The binder covered an exposed strand edge on the PID domain of the Caenorhabditis elegans Fe65 homolog, together with the helices and loops on either side. Its fourth strand paired with that edge, and its second helix lay against the target's C-terminal helix. All structures and binding outcomes described here were computed, and none was tested by experiment.

Target sequence: VRFAVRSLGWTDISEDELTAEKSSRAVNRAIVDLTTRSDIDSIPKWGDGRELIMELDDNELALLDPDSMNVIHSERIQAIRVWGVGRDNGRDFAYVSRDRGTRRFMCHVFRCDTSAKTIANTLRDIC

Starting binder sequence: ELRRVKIRLAGVDPEDVYRLAKEAASNVEVASPDLFVARMSKREVIRLLDILEDSGFHLTILREGGDIVYIITDKNGTEVQIRVEN

Predicted structure:
């Protein structure tokens, strides 16, 4: 299944915050940090300034360039440690995974054309 | 394929959640005033989550120690944490 999203970027998140007690607050903090930059309503699209397509199947989350349909980034869904919807805006979606290059956990944040709840529940159902 | 599920509550009337949990699972045990235990299938867990999300607006999902944890919170301080043990 495919969703139109805009990447708002990503930020580091400490592994010790990836617990039942801390993760909701930590993810929301990352969402707030990345969405309150002055460009929230005109956020440039990842890549050449266009929206991305987020594609979910049973195993992979992929970010595609909508013109070429080339994969810009991918994640194994099994490697996603946390995901959720922003507390202030239901179009904000985030997921946390360990970056392959740096080995640090990164929280990736998106503004979605549809409800972010739909994306979050699609992942829930896959998992 | 039943899994042990722990439902932890904060800021919500436990009886309201107990009744909803009993609708999703046939055998819900009260372990303490803020903790229920049940054996539930994945489909039953999803059904309970859908019911609870109609009342709450914020879902966070976490993989922790082989478990999957669903955290449902709202602006009123309500928290329902549903842990599905591996």
């Amino acid at each position: 299944v495919r969703f139109a999203v805009r990447s708002l970027g990503w930020t580091d998140i400490s592994e010790d915050e990836l617990t039942a007690e801390k993760s909701s607050r930590a993810v929301n903090r990352a969402i707030v940090d990345l969405t309150t930059r002055s460009d929230i309503d005109s956020i440039p699209k990842w890549g050449d300034g266009r929206e991305l397509i987020m594609e979910l199947d049973d195993n992979e989350l992929a970010l595609l360039d909508p013109d070429s349909m080339n994969v810009i980034h991918s994640e194994r869904i099994q490697a996603i440690r946390v995901w959720g919807v922003g507390r202030d805006n239901g179009r904000d979606f985030a997921y946390v995974s360990r970056d392959r290059g740096t080995r640090r956990f990164m929280c990736h944040v998106f503004r979605c054309d549809t409800s972010a709840k739909t994306i979050a529940n699609t992942l829930r159902d896959i998992c | 394929e039943l899994r042990r599920v722990k439902i932890r509550l904060a800021g919500v009337d436990p009886e309201d959640v107990y009744r909803l949990a009993k609708e999703a699972a046939s055998n819900v045990e009260v372990a303490s005033p803020d903790l229920f235990v049940a054996r539930m299938s994945k489909r039953e867990v999803i059904r309970l989550l859908d019911i609870l999300e109609d009342s709450g607006f914020h879902l966070t999902i976490l993989r922790e120690g082989g478990d999957i944890v669903y955290i449902i919170t709202d602006k009123n301080g309500t928290e329902v944490q549903i842990r599905v043990e591996n």

Modeling suggested that, upon H58Y, R63I and Y70D in trial 1, the binder lost affinity relative to the starting design, which remained the baseline. Binder R63 had hydrogen-bonded to the backbone of target I77 and I80 and rested against Q78. Isoleucine kept the strand pairing with target R81 and touched W83, but lost those contacts. Binder Y58 gave up a hydrogen bond to target V85, and D70 formed a salt bridge with target R124 while binder D50 and E53 lost theirs.

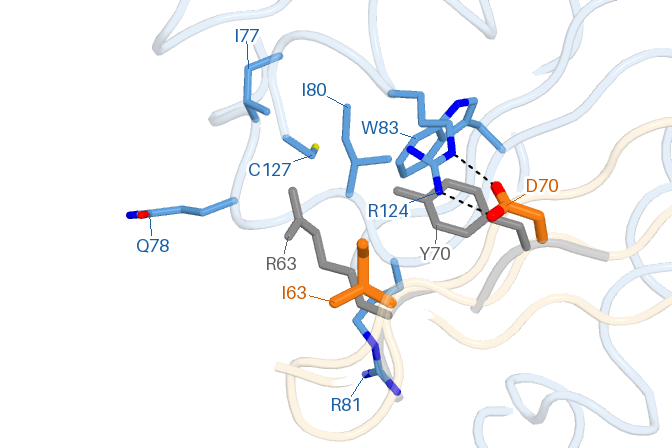
R63I and Y70D are shown with old side chains in gray, new ones in orange, and target residues including I77, I80 and R124 in blue. Dashes in these pictures mark polar contacts in a single prediction; the text counts only contacts that most of the models share.

With H58Y, R63H and Q81I in trial 2, predicted binding suffered. Histidine at binder position 63 also lay against target W83, probably too short to reach I77, Q78 and I80. Binder Y58 again lacked the bond to target V85, while position 81 only grazed target A20 with either side chain.

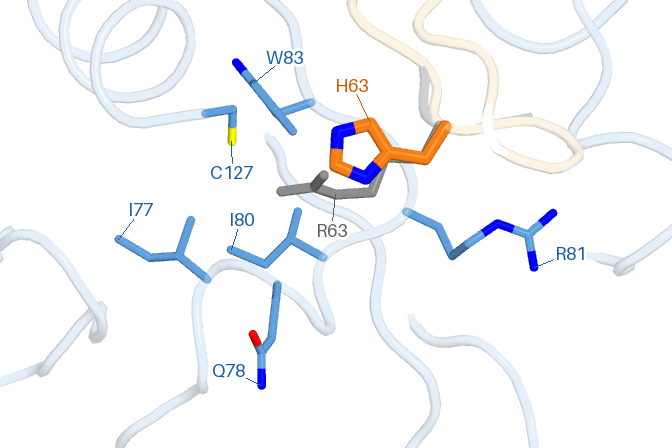
R63H is shown with target I77, Q78, I80 and W83.

Introducing L20A, H58Y and R63Q in trial 3 lowered the binder's predicted affinity. Glutamine preserved the hydrogen bonds to target I77 and I80 but not the contact with Q78, suggesting that arginine's length or charge mattered too. The other edits could have contributed, since binder Y58 moved its hydrogen bond from target V85 to R87, and L20A removed bulk away from the interface.

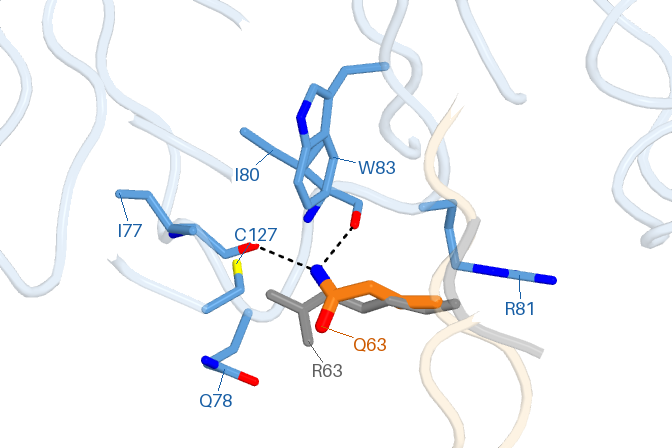
R63Q is shown with target I77, Q78, I80 and R81.

In trial 4, the model suggested that H58Q, R63E and T73S left affinity lower than before. Binder E63 barely reached target R81, and a carboxylate cannot donate hydrogen bonds to backbone carbonyls as arginine does. Binder Q58 found hydrogen bonds to target S24 and R87, apparently too little compensation, and position 73 stayed at the fringe.

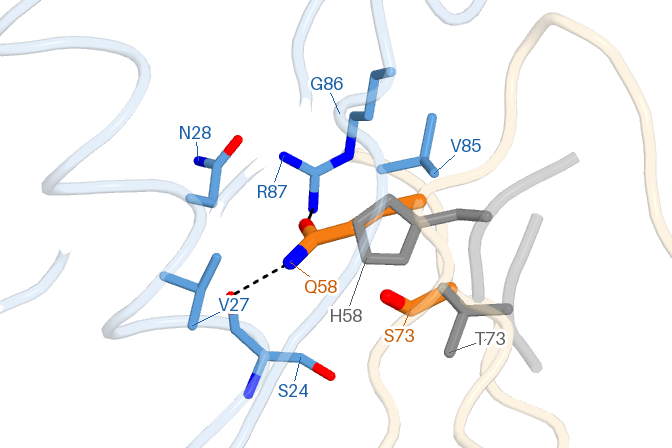
H58Q and T73S are shown with target S24, V85 and R87.

Modeling suggested that, upon I46Y and R63Y in trial 5, the binder lost a great deal of affinity. Binder Y63 lay against target W83 and C127 instead of bonding to I77 and I80. In the second helix, Y46 reached target R124, but binder K42 lost its bond to target D125, and E53 its links to target N121 and R124. Two bulky rings may have unsettled both strand and helix.

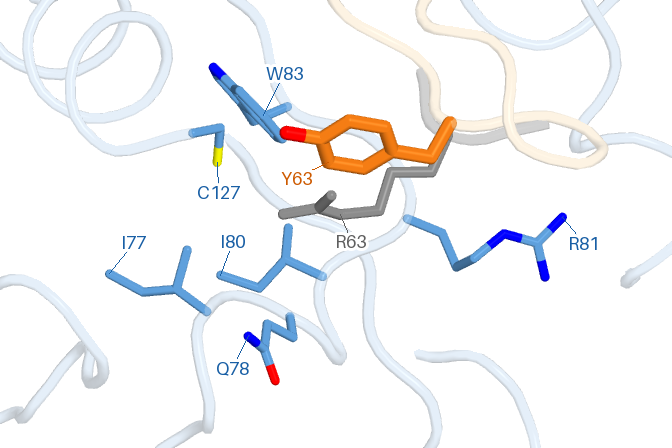
R63Y is shown with target I77, I80, W83 and C127.

With L49I, H58Y and I61G in trial 6, predicted binding improved, and this design became the baseline. Binder I61 had rested against target W83 and R124, whereas glycine kept only the backbone pairing with W83. Binder L59 now reached target A120 and R124, and binder Y70 reached W83, so removing a side chain may have let its neighbors settle closer. Credit could not be assigned to one edit, however: binder Y58 traded its hydrogen bond to target V85 for packing, and I49 took over leucine's contact with R124.

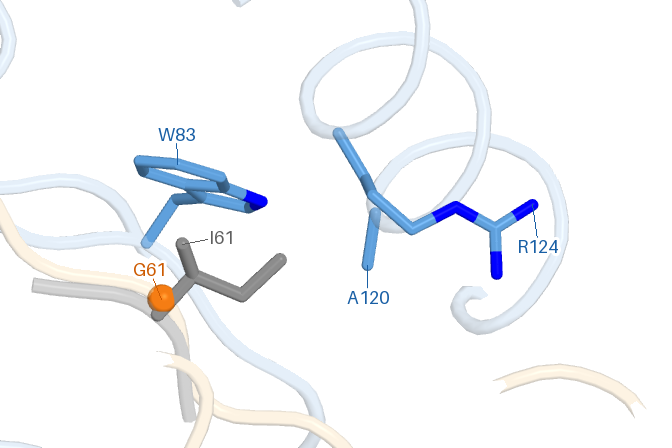
I61G is shown with target W83, A120 and R124.

Introducing E53Q and I72L in trial 7 raised predicted affinity slightly, and both edits were carried forward. In the second helix, Q53 kept the contact with target K117 and the hydrogen bond to N121 but gave up the salt bridge to R124, which thus seemed dispensable. Binder position 72 had no lasting contact before or after. The contacts did not clearly explain the gain.

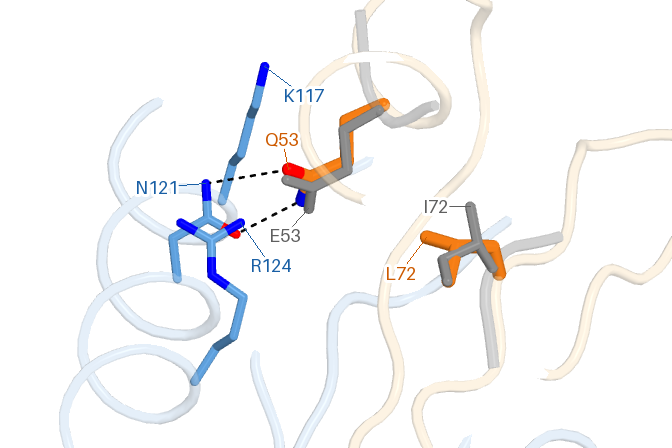
E53Q and I72L are shown with target K117, N121 and R124.

In trial 8, the model suggested that I46E, Y58D and L62V left affinity about where it was, so the baseline stood. Binder D58 lost the ring's packing against target V85, R87 and G90, and E46 brought a like charge near target D125. Binder V62 kept target T19 and exchanged A20 for V82. New packing by binder I68 and V69 may have offset the losses.

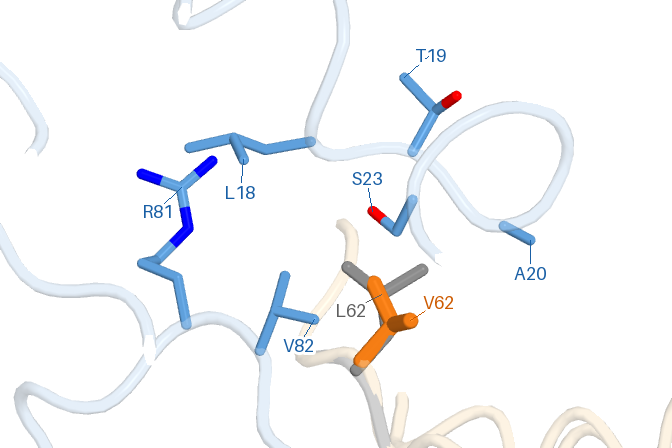
L62V is shown with target T19, A20 and V82.

Modeling suggested that, upon L62N, V69D and T73Q in trial 9, the binder roughly retained its affinity, and the edits were set aside. Binder N62 still touched target T19 but released A20, which binder D69 now met from the fifth strand. Binder Q73 gained a hydrogen bond to target S24. This flank appeared to accept polar side chains.

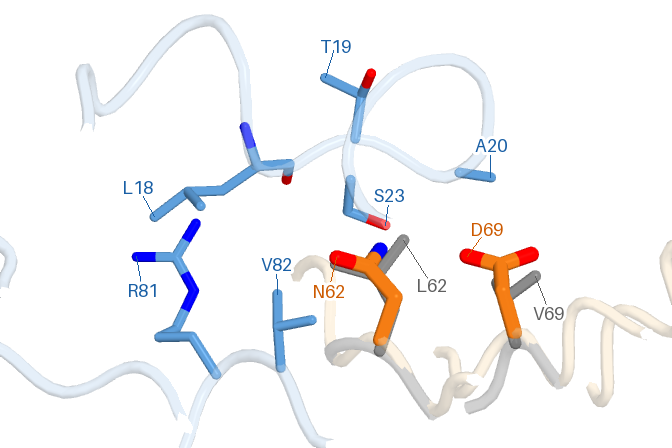
L62N and V69D are shown with target T19, A20 and S23.

With E29D, I68L and Q81I in trial 10, predicted binding was essentially unaffected, and the baseline held. Binder L68 gained a contact with target C127, while binder K42 lost its hydrogen bond to that residue, possibly an even exchange. Binder positions 29 and 81 had little or no contact with the target either way.

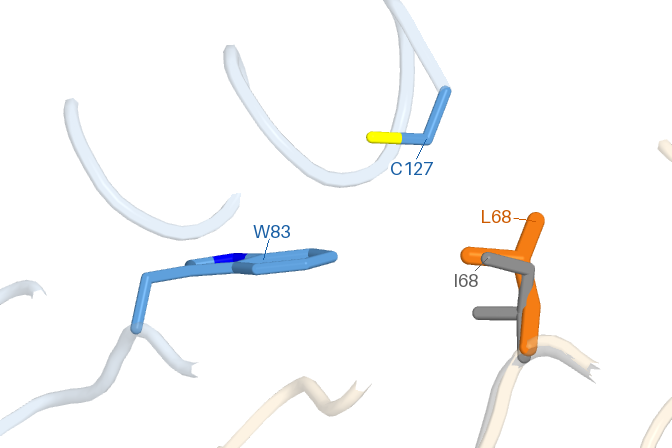
I68L is shown with target W83 and C127.

Introducing Y58F and L62E in trial 11 kept predicted affinity about level, and neither edit was retained. Binder F58 still lay against target R87 and G90, though no longer V85, suggesting that the hydroxyl was not essential. Binder E62 hydrogen-bonded to target S23 and the backbone of T19 and A20. Those bonds may only have repaid the cost of stripping water from a carboxylate.

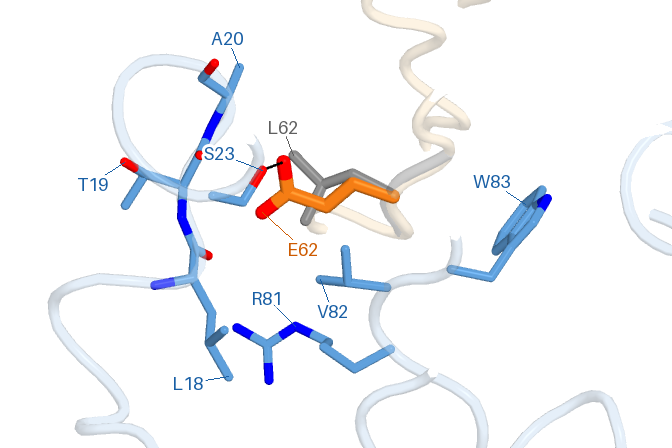
L62E is shown with target T19, A20, S23 and V82.

In trial 12, the model suggested that N76D and T78D left affinity much as before, and the baseline was unchanged. Binder D76, in a loop, brushed target R87 without forming a salt bridge, and position 78 stayed off the interface. Elsewhere, binder T60 and R63 gained hydrogen bonds, while Y58 slipped away from target R87 and G90.

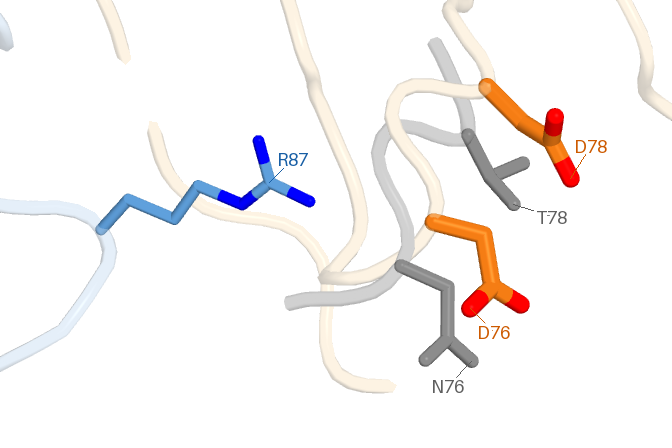
N76D and T78D are shown with target R87.

Modeling suggested that, upon Y58D and Y70D in trial 13, the binder kept about the same affinity, and the edits were not adopted. Binder D58 again lost the ring's packing. Binder D70 left target W83 but formed a salt bridge with R124, so charge pairing may have made up for the missing aromatic surface.

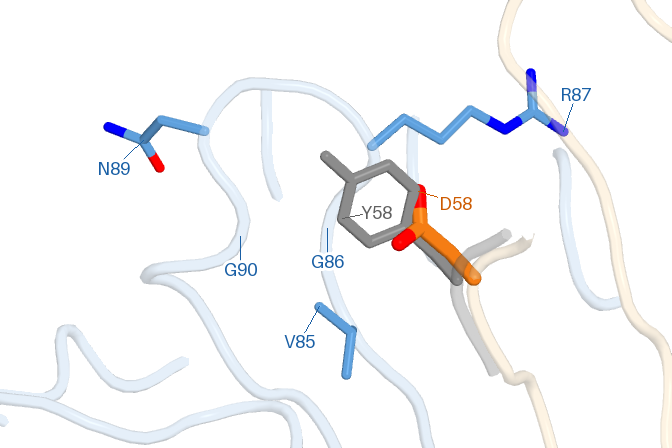
Y58D is shown with target V85, G86, R87 and G90.

With G65D and Y70F in trial 14, predicted binding hardly changed, and the baseline stayed. Binder F70 lay against target W83 and R124 just as tyrosine had, implying that the ring sufficed for those contacts. Position 65, in a binder loop, did not engage the target with either residue.

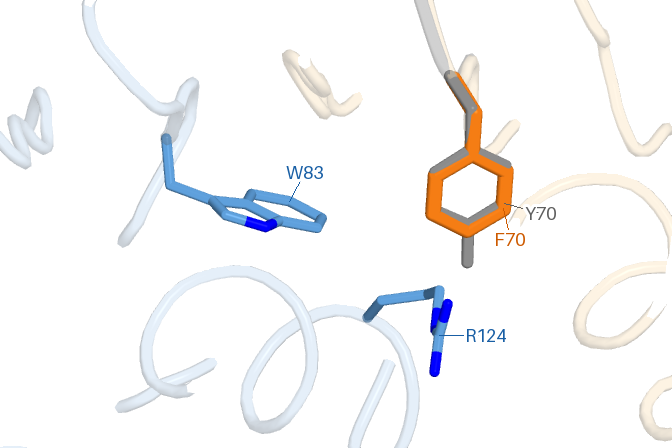
Y70F is shown with target W83 and R124.

Introducing L9A, N76D and E79Q in trial 15 raised predicted affinity slightly, giving a new baseline. None of these positions had been in steady contact with the target, and afterward only Q79 skimmed target A20 and S24. Binder T60 and T73 gained hydrogen bonds to S24, and binder Q81 settled against A20. Any benefit was probably indirect, and the contacts did not reveal which edit supplied it.

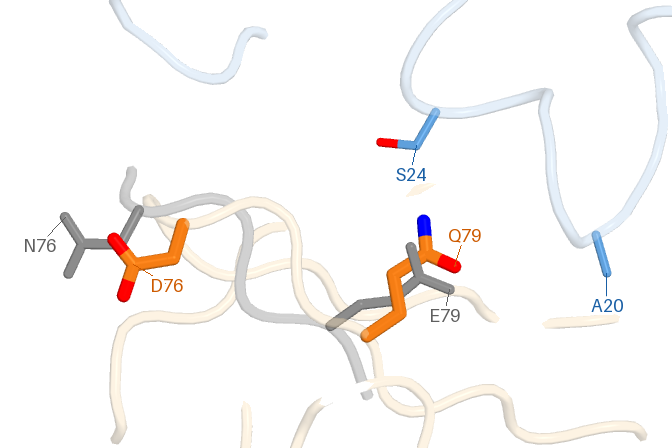
E79Q and N76D are shown with target A20 and S24.

In trial 16, the model suggested that I49D, Y58M and G61W left affinity lower than before, and the edits were dropped. Binder W61 pressed against target W83 and C127, but binder L59 lost its backbone pairing with target V85, and K42 its bond to C127. The large indole may have wedged the strands apart. Binder D49 also exchanged packing on target R124 for a salt bridge, and M58 touched target V85 in place of S24 and R87, so the cause was not isolated.

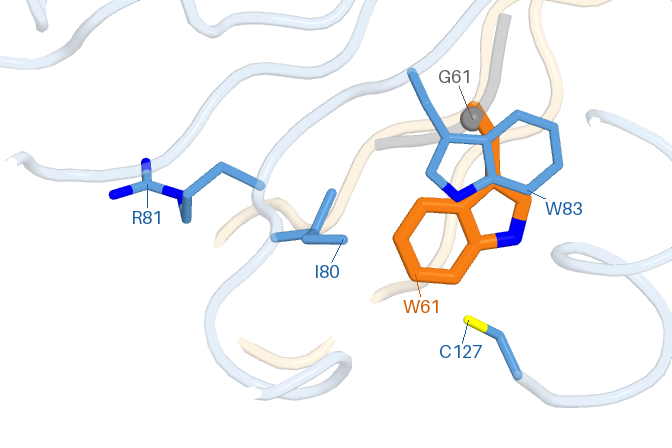
G61W is shown with target I80, R81, W83 and C127.

The best design was that of trial 15, which carried L9A, L49I, E53Q, H58Y, I61G, I72L, N76D and E79Q. It was predicted to bind far better than the start, with a confidently modeled interface.

Final binder sequence: ELRRVKIRAAGVDPEDVYRLAKEAASNVEVASPDLFVARMSKREVIRLIDILQDSGFYLTGLREGGDIVYILTDKDGTQVQIRVEN

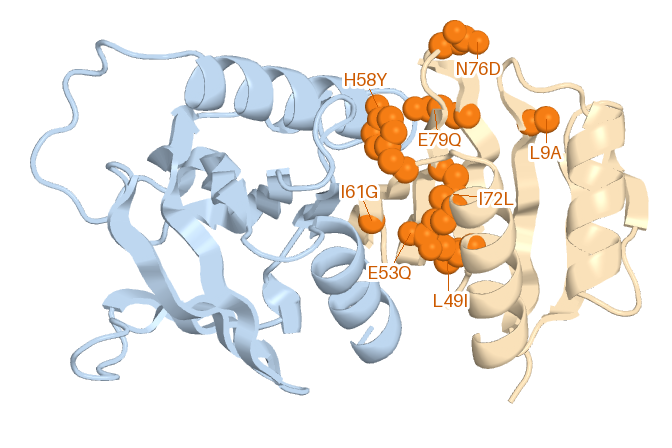
The final complex is shown with the target in pale blue, the binder in pale orange, and side chains that differ from the start as orange spheres.

The predictions favored a binder strand that paired through positions 59, 61 and 63 with target V85, W83 and R81. Arginine suited position 63, where it reached the backbone of target I77 and I80 and lay against Q78. Every design that replaced it fared worse, although each carried other edits. Glycine at 61 accompanied the clearest gain, with binder L59 and Y70 packing around it. On the second helix, the favored design met target R124 with aliphatic I46 and I49 and acidic D50, while K42 bonded to the target's terminal backbone and Q53 to target N121. On the opposite flank, binder Y58, T60 and T73 offered hydrogen bonds to target S24. Binder positions 58, 62 and 70 tolerated quite different side chains, and added acidic residues brought no clear reward. What the predictions argued against was replacing R63, or adding large rings at 46 or 61, where they coincided with the loss of nearby hydrogen bonds.